Biochemist: The starting design is a nanobody against the bacterial CRISPR-associated endonuclease Cas1.

The target sequence: MTQLLNTMFVQTQGSYLRLDHDTVKIEVGGEHRLQVPLHHLSGLVVFGNVLLSPFLIHRFAADGRSIVWLTESGRFKGRLTPPTTGNVLLRRAQHAALDDVQTSLSIARNTVAGKI

The nanobody sequence: QVQLQESGGGLVQPGSSLRLSCAASGFTFSNQYMHWVRQAPGKGPEWVSSISGNGSKTNYATSVKGRFSISRDNPSKTLYLQMNSLRPEDSAVYYCARGRDADIIFIFYGLGYRGQGTQVTVSS

Backbone model:
Amino acid sequence: MTQLLNTMFVQTQGSYLRLDHDTVKIEVGGEHRLQVPLHHLSGLVVFGNVLLSPFLIHRFAADGRSIVWLTESGRFKGRLTPPTTGNVLLRRAQHAALDDVQTSLSIARNTVAGKI
Amino acid sequence: QVQLQESGGGLVQPGSSLRLSCAASGFTFSNQYMHWVRQAPGKGPEWVSSISGNGSKTNYATSVKGRFSISRDNPSKTLYLQMNSLRPEDSAVYYCARGRDADIIFIFYGLGYRGQGTQVTVSS
């Protein structure tokens, strides 16, 4: 059975997404709309005029989380490619985290919390 | 509490039509954008279509525009996707998802924001 990964889609034009501790904070017209813990997300898809802070982009790159930029109508524009290889960096972190009992428990707790 | 239940998928031949349904409960259906998202094996999620709370605004991915039609029936709290001229590349699990508010922002994660999905397979 194929399961959909936890992905946030942002279509509201004029949205600004930034990193706030371990969360993605979303503002539209200077007003707070949503704040989502990073451990809930494997990816982000943004359409058209959606601004991402450099800190947010860098954090997604470091974590190997995906970002896809599309036009407002959904035509592909670009995607995040980490500095070396994003899949390799993510896999190294995943292997290290699974070998560390404390880190594995942290990952499991974050995954459970994301299923609210 | 919040529940979304997709149905209407199946195995069909290219060129066929299917109508997907999504029954919603546990939230105020009529004031939220609703969305269809699909995911094929080994691929990331792909946005398909969105519709405003009152149904007056619709949007489609370029890959389905002209072939798919999104609609809703607010009294019955049901979202629909009419899929015509189906192609093998339309094969995927289709999910309905509710928006966060009246704007076209949606979060597609965890229970409460999407259903379990319905499989559409288009093959000869």

Numbering runs sequentially along each chain, not by an antibody scheme. How does the binder sit?

Structural biologist: Its CDR3 loop lies along a target strand, with Ile104, Phe106 and Phe108 pairing backbone to backbone with target Gln11, Phe9 and Thr7, respectively. Framework Trp47 rests against target Phe9, Gln11, Phe47 and Gly74. None of these binders has been made or tested; all structures and binding effects are predicted.

Biochemist: Do the binder swaps Asp103Thr and Ile107Met make the association less stable?

Structural biologist: Yes, it is predicted to be less stable, so the starting design remains the running best. There, Asp103 touches target Thr12 and forms a salt bridge with target Arg33, while Ile107 meets target Met8. The variant cannot be placed reliably; losing the charge pair is one possible cause.

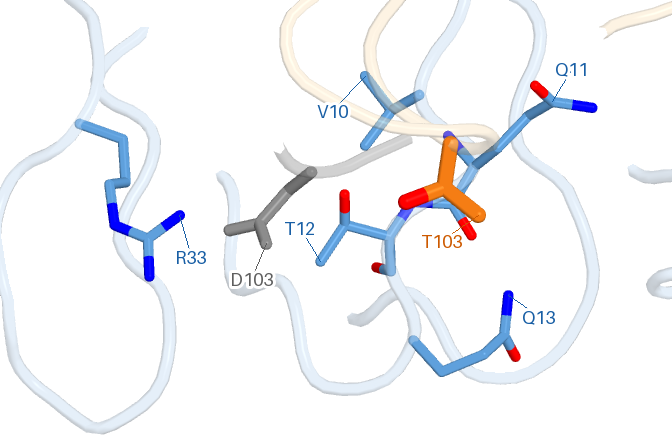
Asp103Thr overlaid on the earlier pose near target Thr12 and Arg33, with the old side chain gray, the new one orange and target residues blue. Dashes in these pictures mark polar contacts in a single prediction; only those that persist from model to model count as bonds in the text.

Biochemist: What would you anticipate from Tyr109Gly with Gly110Glu?

Structural biologist: A predicted improvement, and both join the running best. Tyr109 leans on target Asn6 and His40, whereas glycine only grazes target Leu5 and Asn6. But the binder shifts, the backbones of Glu110 and Leu111 hydrogen-bond to Asn6, and Ile107 settles against it too. Removing the ring may let CDR3 offer its backbone to that amide, though neither swap is isolated.

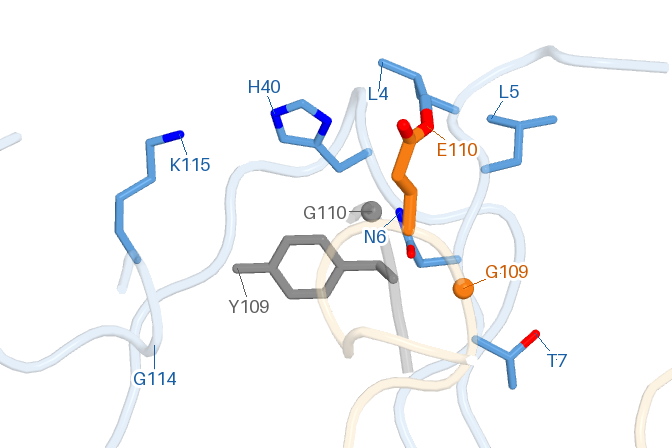
Tyr109Gly and Gly110Glu near target Leu5, Asn6 and His40.

Biochemist: Is the variant with Ser50Phe and Phe106Asn a stronger binder?

Structural biologist: No, it is modelled as far weaker and is dropped. In the running best, Ser50 of CDR2 hydrogen-bonds to target Gln11, and Phe106 lies against target Phe9. No dependable pose emerges, but the swaps remove both a hydroxyl and an aromatic partner, and either could matter.

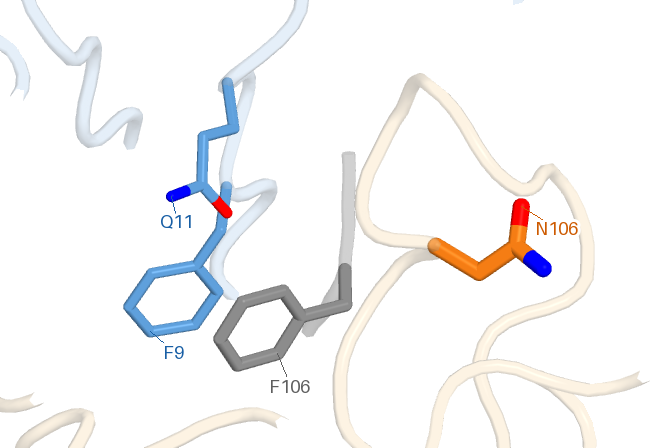
Phe106Asn beside target Phe9 and Gln11.

Biochemist: Do Gly109Tyr and Gly112Ser make this a better binder?

Structural biologist: No, a worse one by prediction, so the glycines stay. Both only brush the target around Asn6. Side chains might crowd or restrict this part of CDR3, but the variant's placement is too uncertain to tell.

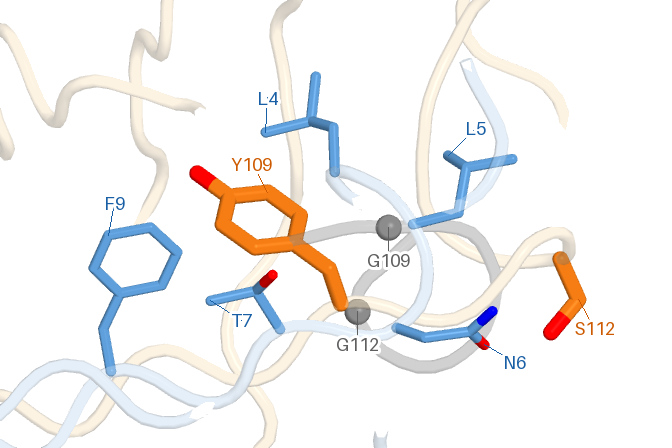
Gly109Tyr and Gly112Ser near target Leu5, Asn6 and Thr7.

Biochemist: Does Phe106Arg destabilize the association?

Structural biologist: Yes, computed stability falls sharply, and Phe106 stays. Its ring contacts target Phe9, whereas the arginine variant finds no convincing pose. This lone swap suggests that a flexible, charged side chain suits that hydrophobic surface poorly.

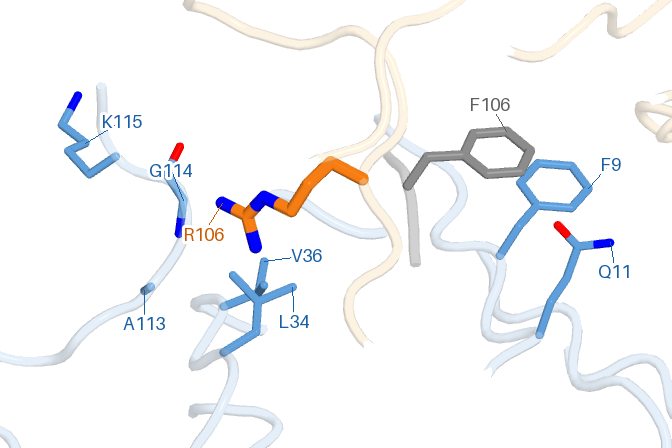
Phe106Arg overlaid on the earlier pose near target Phe9, Gln11, Leu34 and Val36.

Biochemist: What outcome would you expect from Arg100Asn?

Structural biologist: Essentially no change in predicted binding, so Arg100 remains. Neither residue holds a lasting target contact from this CDR3 position. As the binder shifts, Ile105 gains packing against target Met8 and Ile104 loses it against target Thr12, perhaps an even trade.

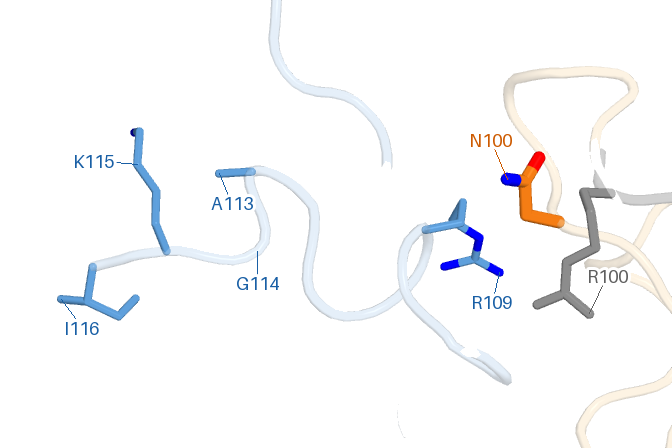
Arg100Asn with target Arg109, Lys115 and Ile116.

Biochemist: Is the variant carrying Ile107Leu and Leu111Met stronger?

Structural biologist: No, it is expected to bind about as well, and neither swap is kept. Leu107 retains target Asn6 and Met8 but loses target Val36. Met111, like leucine, touches target Asn6 and His40 and bonds to Asn6 through its backbone. Similar hydrophobic side chains seem to do much the same job here.

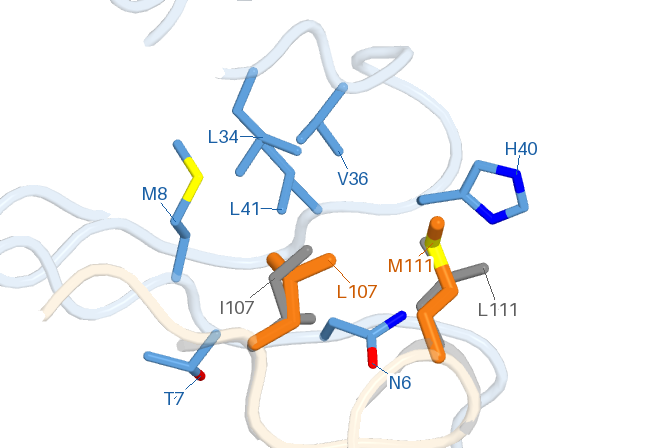
Ile107Leu and Leu111Met near target Asn6, Met8, Val36 and His40.

Biochemist: Do Phe108Ile and Tyr113Leu improve the binder?

Structural biologist: No, predicted binding is about the same, and the running best stands. Ile108 preserves the backbone pairing with target Thr7 and the contact with target Phe9, and also reaches target Leu4. The ring therefore looks dispensable. Neither residue at binder position 113 engages the target consistently.

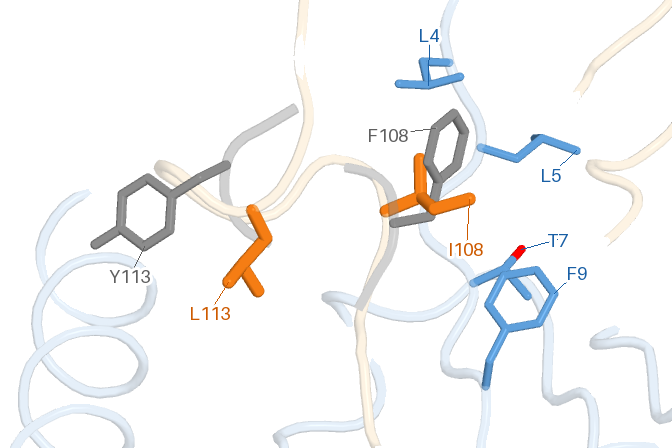
Phe108Ile and Tyr113Leu with target Leu4, Thr7 and Phe9, the old binder overlaid on the new pose.

Biochemist: Do Gln32Glu and Gly109Tyr make the complex less stable?

Structural biologist: Yes, it is modelled as less stable, so both are discarded. Gln32, in CDR1, has no persistent target contact, and Gly109 skims target Leu5 and Asn6. The variant has no trustworthy pose. Tyrosine at 109 again accompanies a decline, which hints at crowding, but again it comes with another swap.

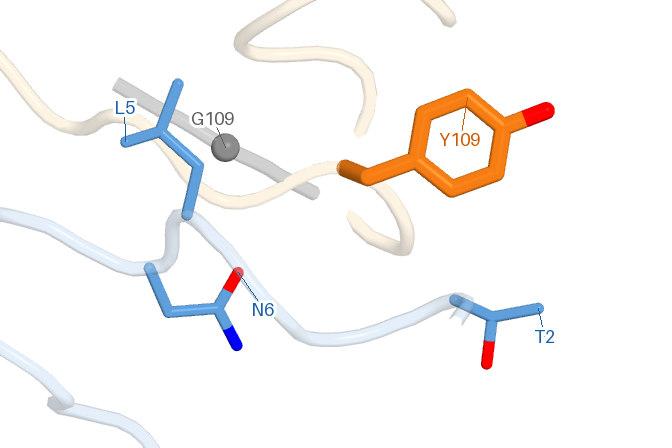
Gly109Tyr near target Thr2, Leu5 and Asn6.

Biochemist: What would you anticipate with Ile104Gln and Ile107Leu?

Structural biologist: An improvement in computed binding, and both enter the running best. Gln104 keeps isoleucine's backbone bonds, adds a side-chain hydrogen bond to target Gln11, and pairs with the backbone of target Thr12. Leu107 keeps target Met8 but loses target Asn6 and Val36. Since Ile107Leu also appears in a neutral variant, the amide meeting another amide is the likelier explanation, though unproven.

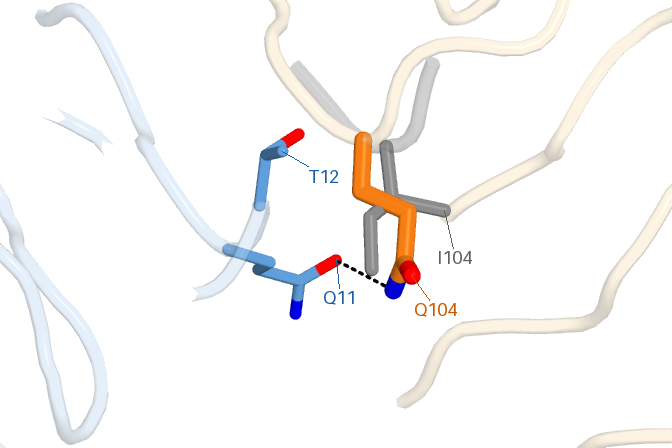
Ile104Gln beside target Gln11 and Thr12.

Biochemist: Does the variant with Gly109Ala and Glu110Asn bind more strongly?

Structural biologist: No, it is predicted to be weaker and is set aside. Alanine, like glycine, hardly reaches the target. Asn110 gives up glutamate's contact with target Leu4 and its backbone bond to target Asn6, and binder Leu111 lets go of Asn6 too. Either swap could be disturbing the loop's fit around that residue.

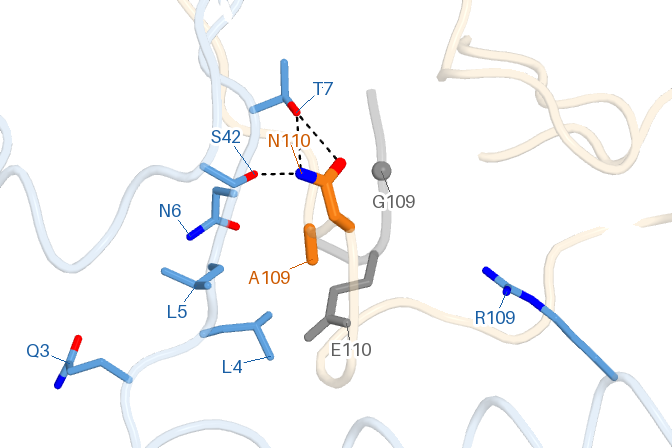
Gly109Ala and Glu110Asn near target Leu4, Leu5 and Asn6.

Biochemist: Does Gln104Ile with Glu110Asn make a better binder?

Structural biologist: No, a far worse one in the prediction, and neither is kept. Ile104 cannot make the side-chain bond to target Gln11, and it loses the backbone pairing with target Thr12. Asn110 here keeps glutamate's contacts and adds hydrogen bonds to target Leu4 and Asn6. That points toward position 104, although losing the charge at 110 may also cost something.

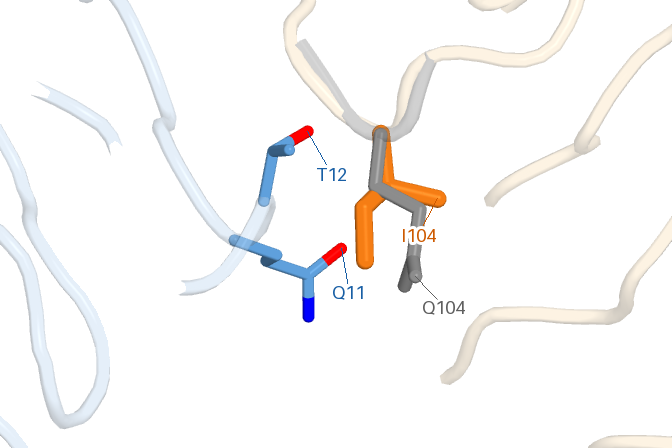
Gln104Ile beside target Gln11 and Thr12, the old binder overlaid on the new pose.

Biochemist: Does Gln32His make the association less stable?

Structural biologist: No, it is predicted to become far more stable, and His32 joins the running best. Neither glutamine nor histidine has a steady hold on the target. The pose shifts: binder Arg100 trades contact with target Leu34 for a hydrogen bond to the backbone of target Arg33, and Asp103 comes against target Thr12. The effect may be indirect, and the contacts don't explain its size.

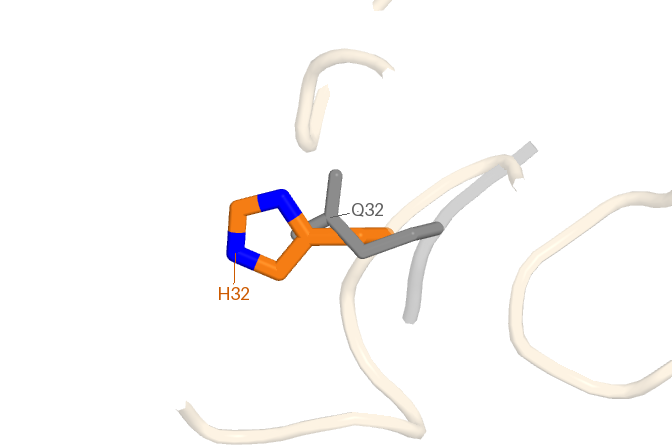
Gln32His, with no target residue close enough to draw.

Biochemist: What would you expect from Gln104Ile with Glu110Asp?

Structural biologist: A large decline in modelled binding, leaving the running best unchanged. Ile104 keeps the backbone bonds but loses the side-chain bond to target Gln11. Asp110 still bonds to target Asn6 and adds contacts with target Gln3 and Leu4. Those additions apparently cannot compensate, which again suggests that Gln104 matters without isolating it.

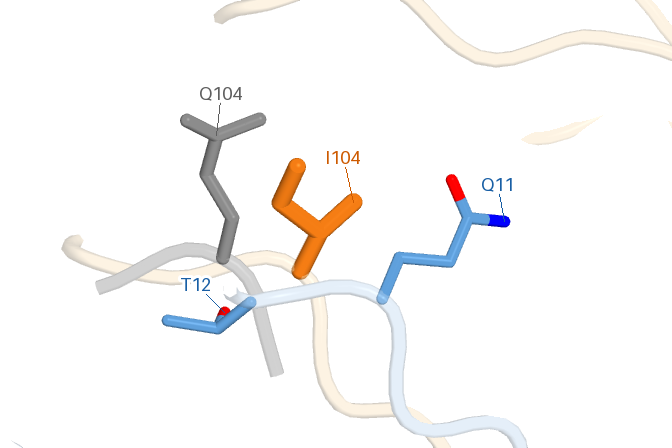
Gln104Ile next to target Gln11 and Thr12.

Biochemist: Is the Asp103Trp variant a stronger binder?

Structural biologist: No, it is computed to be much weaker, so Asp103 stays. Tryptophan spreads over target Thr12, Val28 and Arg33, but the salt bridge to Arg33 disappears, as does binder Arg100's bond to that residue's backbone. Broader packing seems a poor substitute for complementary charge.

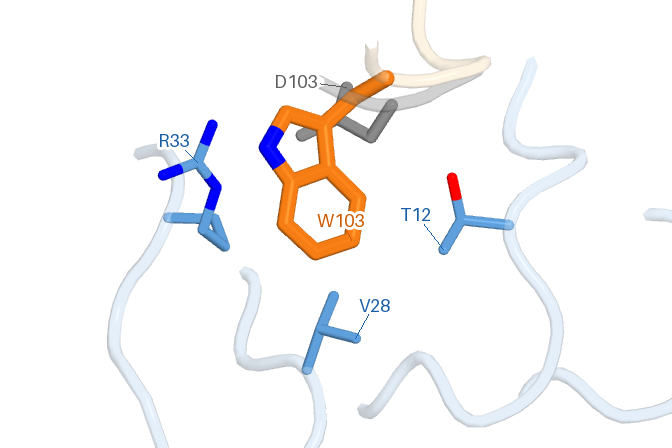
Asp103Trp near target Thr12, Val28 and Arg33.

Biochemist: Do His35Tyr and Phe106Ile make it a better binder?

Structural biologist: No, it is predicted to be far worse, and both are rejected. Position 35 in CDR1 only grazes target Gln11 either way. Ile106 still pairs with and touches target Phe9, yet Ser50 loses its bond to target Gln11, Thr62 its backbone pairing with target Ser73, and Asp103 its contact with target Thr12. Either change of shape could be unsettling the wider interface.

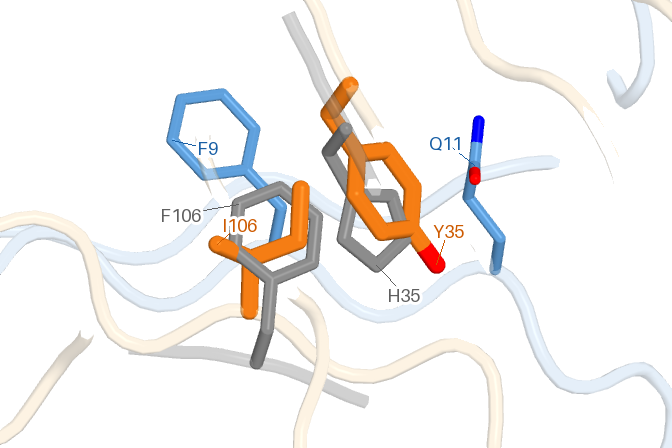
His35Tyr and Phe106Ile with target Phe9 and Gln11.

Biochemist: Which design is best overall?

Structural biologist: The one carrying Gln32His, Ile104Gln, Ile107Leu, Tyr109Gly and Gly110Glu. It is predicted to bind far better than the start, with a confidently modelled interface.

Its sequence: QVQLQESGGGLVQPGSSLRLSCAASGFTFSNHYMHWVRQAPGKGPEWVSSISGNGSKTNYATSVKGRFSISRDNPSKTLYLQMNSLRPEDSAVYYCARGRDADQIFLFGELGYRGQGTQVTVSS

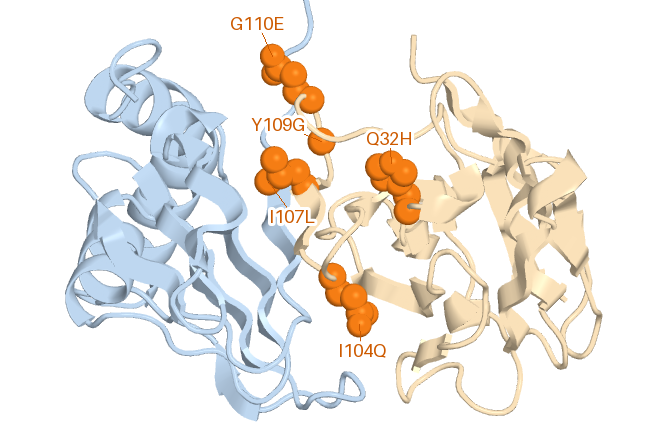
The whole final complex, with the target pale blue, the binder pale orange and side chains that differ from the start as orange spheres.

Biochemist: So what does this target want from a binder?

Structural biologist: The predictions favor a CDR3 whose positions 104, 106 and 108 pair with the target's backbone from Gln11 to Thr7, supported by binder Trp47, Ser50 and Thr62. At the polar end, they favor Asp103 opposite target Arg33 and Gln104 beside target Gln11. Around target Met8 and Phe9, they favor hydrophobic side chains, particularly phenylalanine at 106, while 107 and 108 tolerate the hydrophobic alternatives seen here, as does 111. Near target Asn6, they prefer Gly109 with Glu110, the backbone of 110 to 112 supplying hydrogen bonds. They also favor His32, apparently through an indirect effect.

They argue against arginine at 106 and tryptophan at 103. Less certainly, because those swaps come in pairs, they disfavor enlarging Gly109, replacing Glu110 or returning Gln104 to isoleucine.